The starting design is a nanobody against a low molecular weight protein tyrosine phosphatase family protein from Betaproteobacteria.

Target sequence: MPTDLINVLFICGKNRWRSQTAEQMFAGHPDIACASASLSHDVDVAVTGELLEWAELIFVMEPEHKDKLSDRFKDHLRGKRVVCLGILDHYKYMDPALVKLLRIKVPPHLPGGGQVY

Starting nanobody: QVQLQESGGGLVQPGGSLRLSCAASGSISRIIGMGWYRQTPGNQRELVATIGSKGTTNYADSLKGRFTISRENAENTVYLQMNSLKPEDTAIYYCKYQQIGSSNTLEVYWGQGTQVTVSS

Computed backbone of the complex, before any changes:
């Protein structure tokens, strides 16, 4: 019985604009629950151990975010899928160009091919 | 909305103990975790301890062995037992609650804070 959602966490480095855009775009997906966080401490939602333990699929935006996440939280990443989307910090929240990139790069990794709502 | 009610702070002598509690109420949904952070003037909030939805705990390295977090699942209440308190533990302690709301997105709530003062 597929009552379970896959827990998806989107992570940015310094702000939450890219990750929060992804969270909003995929919030309506029937098979996932999603959250967004930043590796910076100067944001409203920072990456924490409990978020990482909750997450099953983790998206980072840049390769250095993956390195930083691994350095700070290695024990929390055991058995987790971490995918780098390759999206640079050129976009503000809900920028149409960012939305287009996320629509291309995220769904291949989601169950059932993903759908933006 | 979720409301957080914190209690248990106060003044204590060095070496003493306090137990903080935080109860979440209102629109409770799928919990991610609860925890405690603390803040001194001029500094950012820092992690003290968290407990996840499956009971896994995390502690700041500097507090190892002195503080214990626990949760009463049926009451959505988290506790922080603080032993062997030191003056540097003086801070405002904030409860944090995280859940996935009805929109399947993250919701984060903070308590108003409770003062802990360790002084002779």
């Amino acid at each position: 019985m597929p009552t379970d959602l896959i827990n998806v966490l989107f992570i940015c480095g310094k702000n939450r604009w890219r990750s929060q855009t992804a969270e909003q775009m995929f919030a309506g997906h029937p098979d996932i629950a999603c959250a967004s966080a930043s590796l910076s401490h100067d944001v409203d939602v920072a990456v924490t151990g409990e978020l990482l333990e909750w997450a099953e699929l983790i998206f980072v935006m840049e390769p250095e975010h993956k390195d930083k996440l691994s350095d700070r939280f290695k024990d929390h990443l055991r058995g987790k899928r971490v995918v780098c989307l390759g999206i640079l910090d050129h976009y503000k929240y809900m920028d149409p160009a960012l939305v287009k990139l996320l629509r291309i790069k995220v769904p291949p990794h989601l169950p059932g091919g993903g759908q933006v709502y | 909305q979720v409301q957080l009610q914190e209690s248990g702070g106060g003044l204590v002598q060095p070496g003493g103990s306090l137990r903080l509690s935080c109860a979440a109420s209102g629109s409770i949904s799928r919990i991610i975790g609860m925890g405690w952070y603390r803040q001194t003037p001029g500094n950012q909030r820092e992690l003290v301890a968290t407990i996840g939805s499956k009971g896994t705990t995390n502690y700041a390295d500097s507090l190892k062995g002195r503080f214990t977090i626990s949760r009463e699942n049926a009451e959505n209440t988290v506790y922080l037992q603080m032993n062997s308190l030191k003056p540097e533990d003086t801070a405002i302690y904030y409860c944090k609650y995280q859940q996935i709301g009805s929109s399947n997105t993250l919701e984060v709530y903070w308590g108003q804070g409770t003062q802990v003062t360790v002084s002779s």

Residues are numbered sequentially along each chain, not by an antibody scheme. All structures here are computed, and each change in binding reflects how a model rates the predicted interface, with nothing measured.

The binder's CDR3 lies along a target strand, where N104 and L106 make backbone hydrogen bonds with target C34. Binder I100 rests on target A33 and W54, and binder T105 on the helical target residues E23 and A27. From CDR1, I32 packs against E50, L51 and W54 of another target helix. In CDR2, T50 hydrogen bonds to target E50, while framework Q44 reaches target D42.

## Mutant 1: S103A

S103A leaves predicted affinity essentially unchanged. Serine and alanine at this CDR3 position both just graze target A27, so the hydroxyl appears to contribute little. The starting design remains the running best.

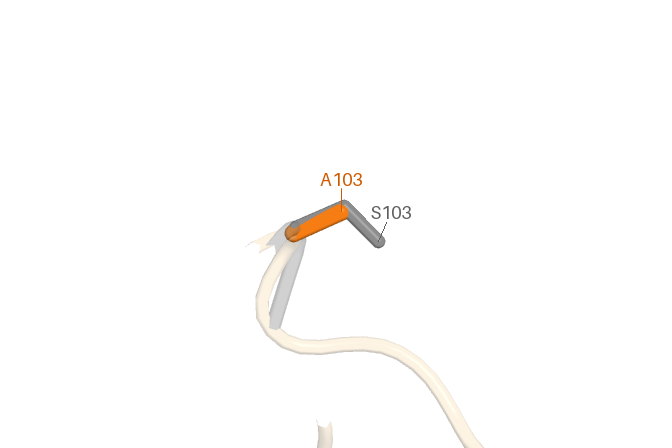
Binder edit S103A, with no target residue near enough to draw; close-ups show the old side chain in gray, the new in orange and target residues in blue. Throughout, dashed lines are the polar contacts of just the one model drawn; the text follows the consensus of the predictions, so the two can differ.

## Mutant 2: I32T

With I32T, predicted affinity is much lower. The CDR1 isoleucine covers target E50, L51 and W54, but with threonine the model cannot place the binder reliably. Threonine keeps the branched shape while being smaller and polar, which probably suits the leucine and tryptophan poorly. I32 stays.

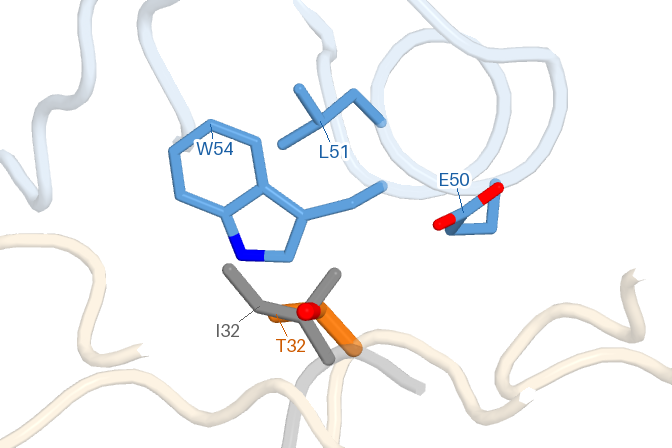
Binder edit I32T with target E50, L51 and W54.

## Mutant 3: N104R

N104R makes no real difference to predicted affinity. The arginine gives up asparagine's packing on target A33, reaching instead to target L5, P30 and the backbone of H29, and binder Q44 loses its bond to target D42. The backbone bond to target C34 survives, and may matter more than the side chain. The edit is not kept.

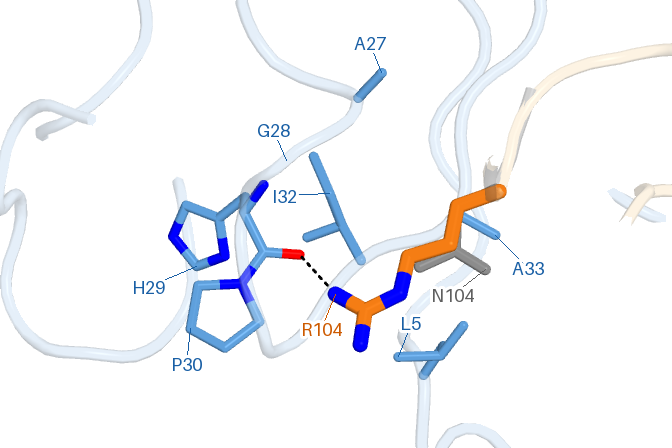
Binder edit N104R with target L5, A27, H29, P30 and A33.

## Mutant 4: I100M

Predicted affinity is lower for I100M. Isoleucine sits on target A33 and W54, whereas the methionine version has no dependable docking to inspect. Both residues are hydrophobic, so the likely issue is shape: methionine is longer, unbranched and more flexible. The running best keeps I100.

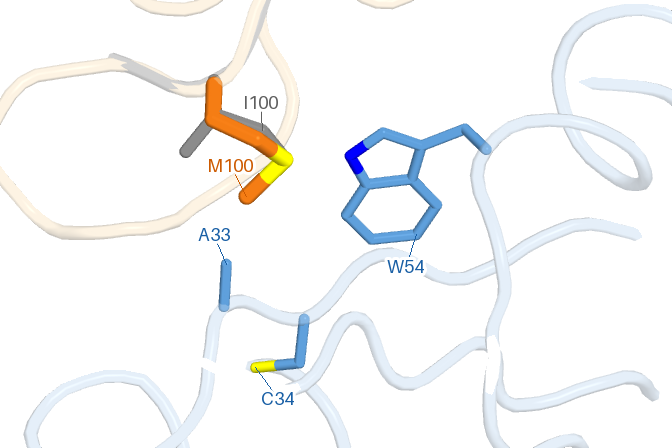
Binder edit I100M beside target A33, C34 and W54.

## Mutant 5: N58E

N58E gives a higher predicted affinity. The CDR2 asparagine only brushes target G49, E50 and H76, while glutamate hydrogen bonds to the G49 backbone. Binder Q98 also gains a hydrogen bond to target E50. Extra reach and a good hydrogen bond acceptor plausibly outweigh the cost of bringing an acid near an acidic helix. This becomes the running best.

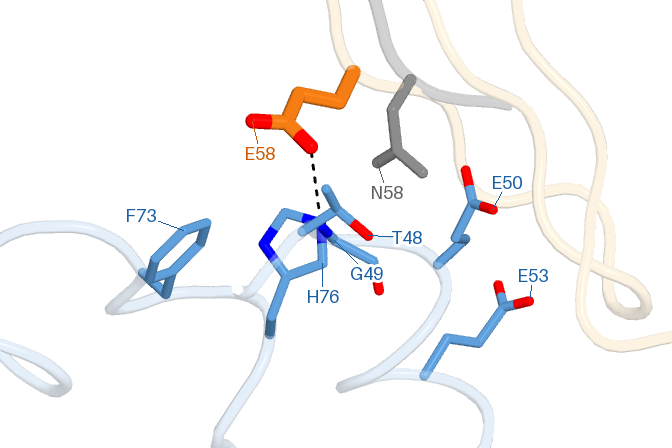
Binder edit N58E with target G49, E50, E53 and H76.

## Mutant 6: G52I and S103P

Combining G52I with S103P sends predicted affinity far lower. In CDR2, isoleucine packs on target E53, which glycine hardly reached, and the CDR3 proline stays as peripheral as serine was.

The wider interface shifts. Binder Y37, K54 and E58 gain polar contacts with target E50, E56 and H76, respectively, but binder I32 comes off target E50 and L51, and Q44 lets go of target D42. The new bonds seem a poor trade for that packing. Either the added bulk or proline's backbone restriction could be responsible, and neither edit is kept.

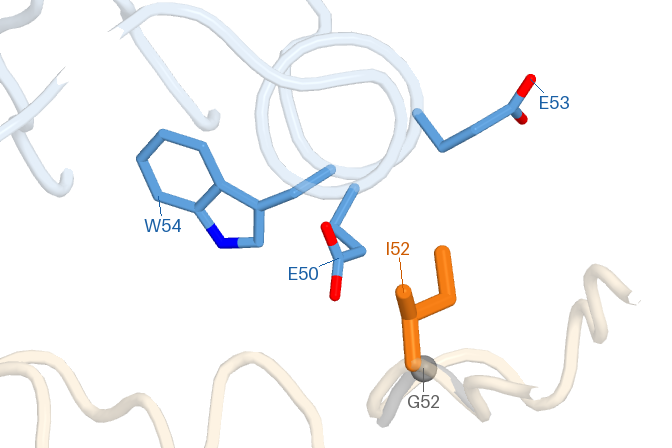
Binder edit G52I with target E50, E53 and W54, the old binder overlaid on the new pose.

## Mutant 7: I51Y and T105H

Predicted affinity comes out lower with I51Y and T105H together. Binder position 51, in CDR2, goes from grazing target E50 to having no consistent contact. Histidine keeps threonine's packing on target E23 and A27 and adds Q24, while binder T56 stops packing on target E53. That loss hints at a disturbed CDR2, but the effects cannot be separated. Both edits are dropped.

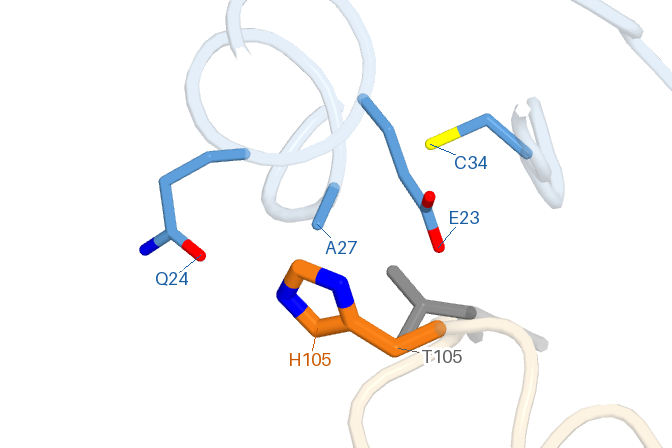
Binder edit T105H with target E23, Q24, A27 and C34.

## Mutant 8: G33E and N104G

The pair G33E and N104G has a much lower predicted affinity, and no convincing complex emerges. Binder G33 in CDR1 lies at the edge of target E50, so glutamate could bring both crowding and charge repulsion. Glycine at binder position 104 removes the side chain resting on target A33 and may loosen the backbone that pairs with C34. Either could do the damage, and the running best stands.

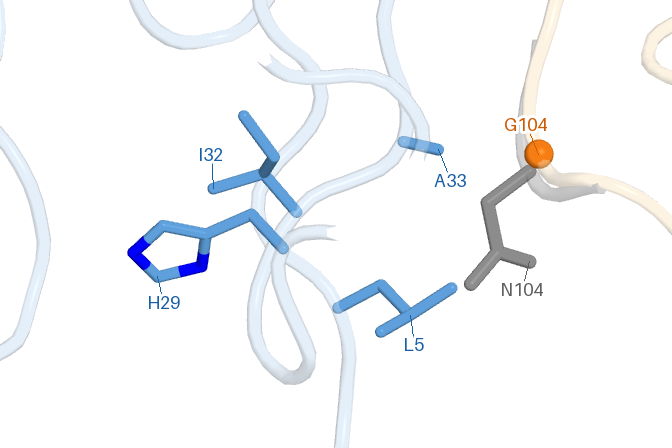
Binder edit N104G near target L5, H29, I32 and A33.

## Mutant 9: N104Y and T105L

With N104Y and T105L, predicted affinity is sharply lower. The original residues pack on target A33, E23 and A27 and help hold CDR3 against the strand; the mutant's placement is too uncertain to read. Enlarging both neighbors may crowd this stretch, although the tolerated N104R argues against a simple length limit at 104. Neither edit goes forward.

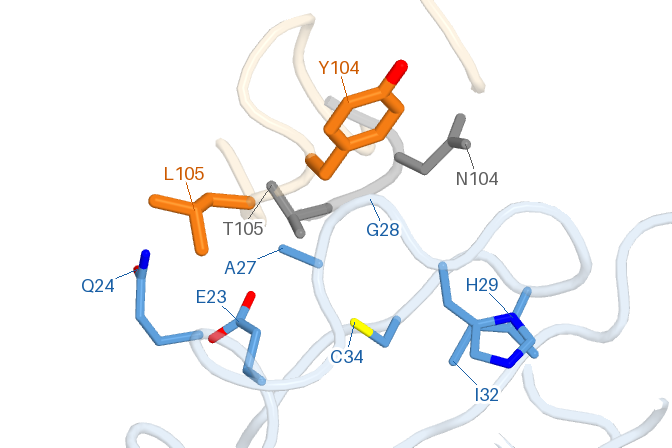
Binder edits N104Y and T105L with target E23, Q24, A27, I32 and C34.

## Mutant 10: I51E

For I51E, predicted affinity stays about level. The faint contact with target E50 disappears, and binder T56 again stops packing on target E53. Since that loss costs nothing evident here, it is a weak explanation for mutant 7. The running best is unchanged.

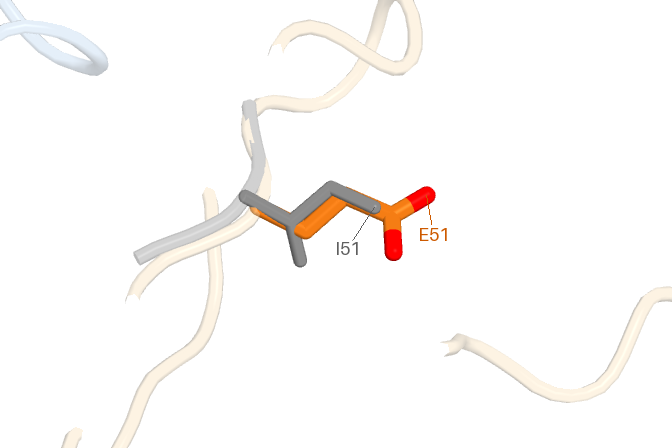
Binder edit I51E, with no target residue close enough to show.

## Mutant 11: L106T

L106T leaves predicted affinity far lower. Leucine packs on target A35 and V45 while its backbone bonds to target E23 and C34, and with threonine the model finds no trustworthy arrangement. Threonine has the same backbone groups, so the likely loss is the longer nonpolar side chain that seats this part of CDR3. L106 is retained.

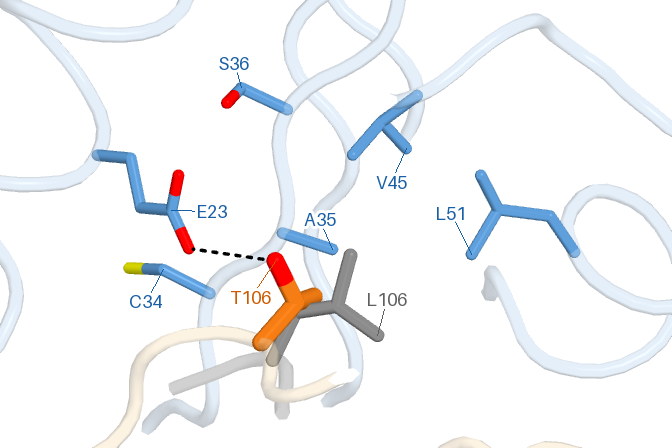
Binder edit L106T with target E23, C34, A35, V45 and L51.

## Mutant 12: T56A

Predicted affinity holds steady with T56A. Alanine loses the side-chain hydrogen bond to target E53 but keeps the backbone bond and the packing. This CDR2 hydroxyl looks dispensable, though removing it brings no gain, so T56 stays.

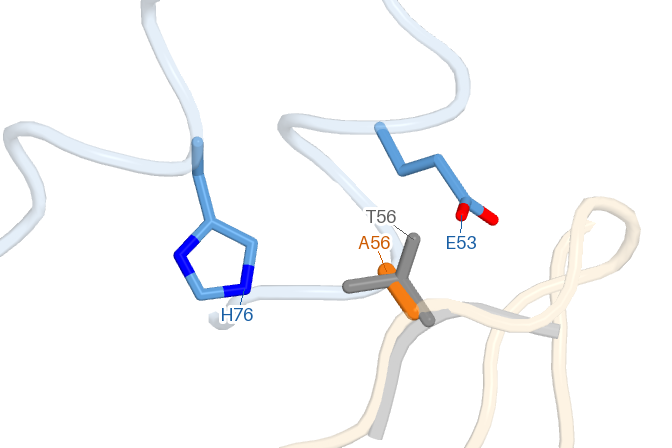
Binder edit T56A with target E53 and H76.

## Mutant 13: I51V

I51V has about the same predicted affinity as the running best and is not adopted. Valine, like isoleucine, only skims target E50. Together with I51E, this suggests that binder position 51 contributes little directly.

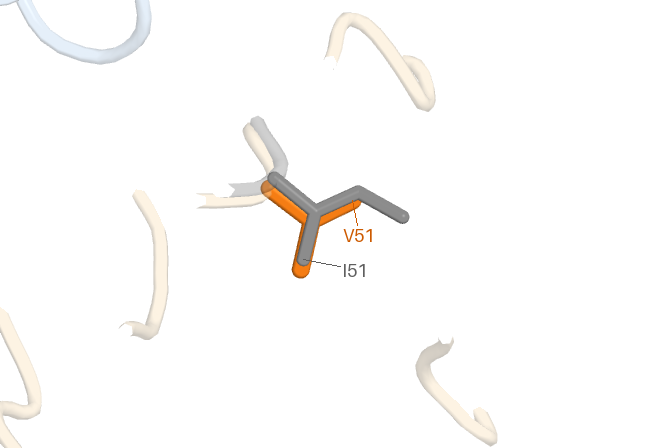
Binder edit I51V, with no target residue within drawing distance.

## Mutant 14: G52S

Predicted affinity is higher with G52S. Glycine has only marginal contact with target E50 and E53, whereas serine hydrogen bonds to E53, and binder L106 gains packing on target L51. Binder S53 and K54 lose their backbone bonds to target E53, and Q44 its bond to target D42.

A small donor seems to suit this spot beside the carboxylate. The isoleucine in mutant 6 offered bulk without a donor, though it was never tried alone. G52S joins N58E in the running best.

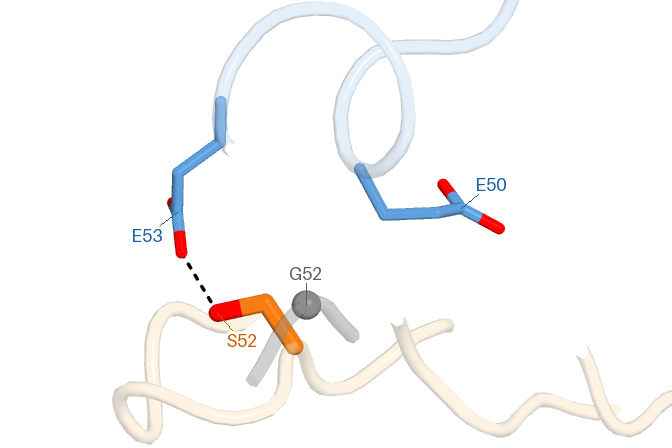
Binder edit G52S with target E50 and E53.

## Mutant 15: E58D

E58D neither raises nor lowers predicted affinity appreciably. In the running best, binder E58 now hydrogen bonds to target H76 and lies close to the like-charged target E50. The shorter aspartate keeps the bond and avoids that approach, and binder S52 gains packing on target E50. Either acid seems adequate, so glutamate's reach is probably not essential. E58 remains.

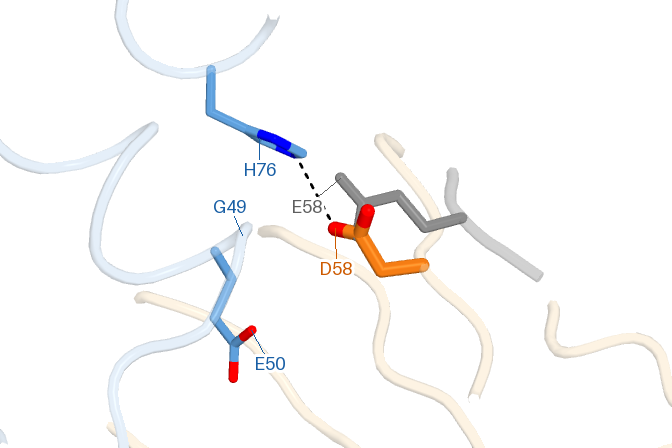
Binder edit E58D with target G49, E50 and H76.

## Mutant 16: I32Y and T50S

Pairing I32Y with T50S makes predicted affinity much lower, with no reliable binding mode. Tyrosine may be too large for isoleucine's place on target E50, L51 and W54, while serine removes a methyl group from a residue that packs on target E50. I32T makes position 32 the natural suspect, but this pair cannot settle it. Both edits are discarded.

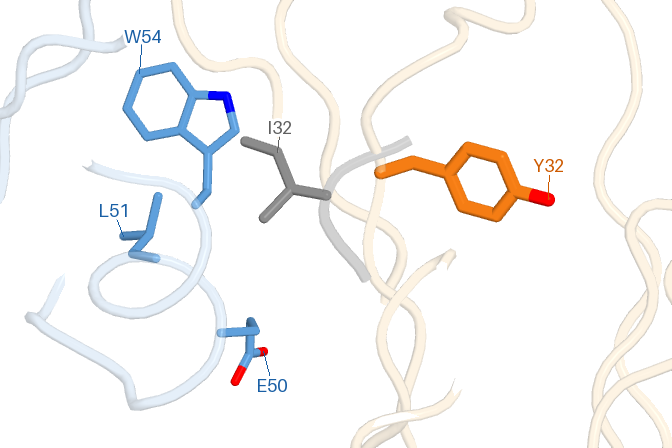
Binder edit I32Y with target E50, L51 and W54, the mutant overlaid on the earlier design's pose.

## Mutant 17: I100L

I100L brings a far lower predicted affinity. The contacts do not explain it: leucine keeps the packing on target W54 and adds A33, binder T105 gains packing on target E23, and binder E58 no longer sits close to target E50. With methionine also disfavored, one inference is that isoleucine's branching near the backbone matters for fit or for the shape of CDR3. I100 stays.

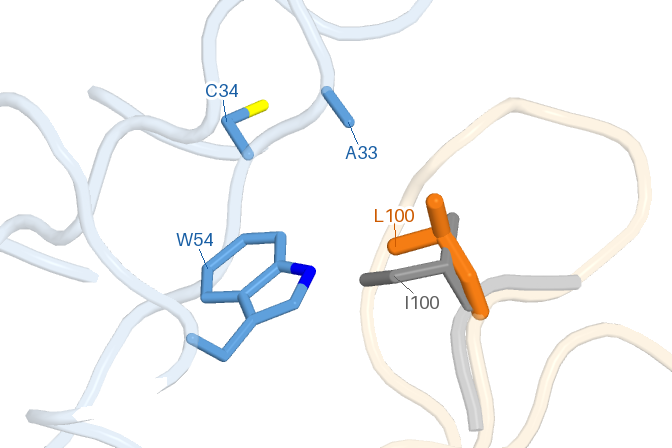
Binder edit I100L with target A33, C34 and W54.

## Mutant 18: Q98L and S102R

Together, the CDR3 edits Q98L and S102R give a higher predicted affinity. Leucine trades glutamine's hydrogen bond to target E50 for packing on target L51, while neither serine nor arginine at 102 holds a consistent contact. Binder T105 gains packing on target E23, the L106 backbone bonds to that same residue, and binder E58 is no longer close to target E50.

Better cover of the hydrophobic patch is a plausible reason, but arginine could also help through its charge or the loop's shape, so the credit is shared. Both edits enter the running best.

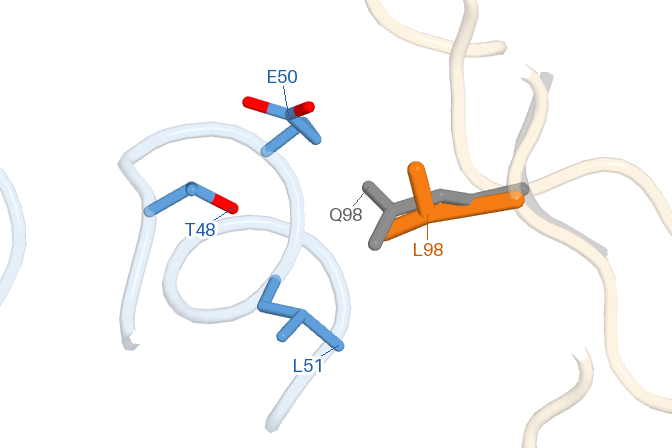
Binder edit Q98L with target T48, E50 and L51.

## The resulting design and what the target wants

The overall best carries G52S, N58E, Q98L and S102R. Its predicted affinity is much higher than the starting design's, and its interface is modelled with confidence.

Final nanobody: QVQLQESGGGLVQPGGSLRLSCAASGSISRIIGMGWYRQTPGNQRELVATISSKGTTEYADSLKGRFTISRENAENTVYLQMNSLKPEDTAIYYCKYLQIGRSNTLEVYWGQGTQVTVSS

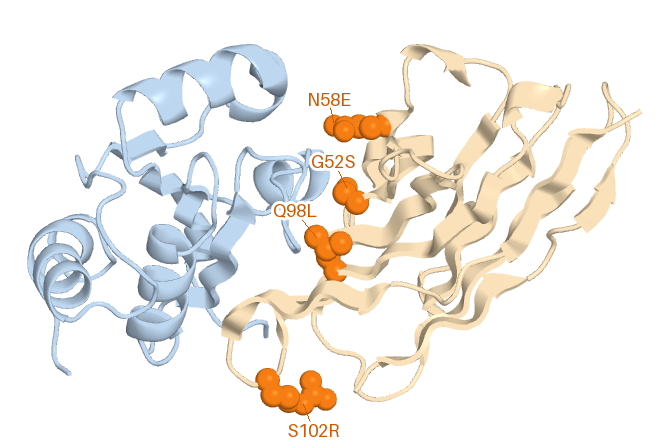
The whole final complex, with the target in pale blue, the binder in pale orange and side chains that differ from the start as orange spheres.

The predictions favor a closely fitted hydrophobic center over target A33, A35, L51 and W54. That means isoleucine at binder positions 32 and 100 and leucine at 106, with leucine at 98 supported only alongside R102. They also favor keeping the backbone of binder residues 104 and 106 paired with target C34, with T105 resting on target E23 and A27.

Around that center, the favored groups are polar: a small donor at binder position 52 for target E53, and an acid at 58 for target H76. The final model also has a salt bridge from binder K96 to target E50, which no edit tests. Binder positions 51, 56, 103 and 104 tolerate the single substitutions tried.

The predictions argue against threonine at binder positions 32 or 106, and against even the conservative leucine or methionine at 100. Bulky residues at 32, 52 or 105, and an acid at 33, deserve caution too, although they appear only in paired edits.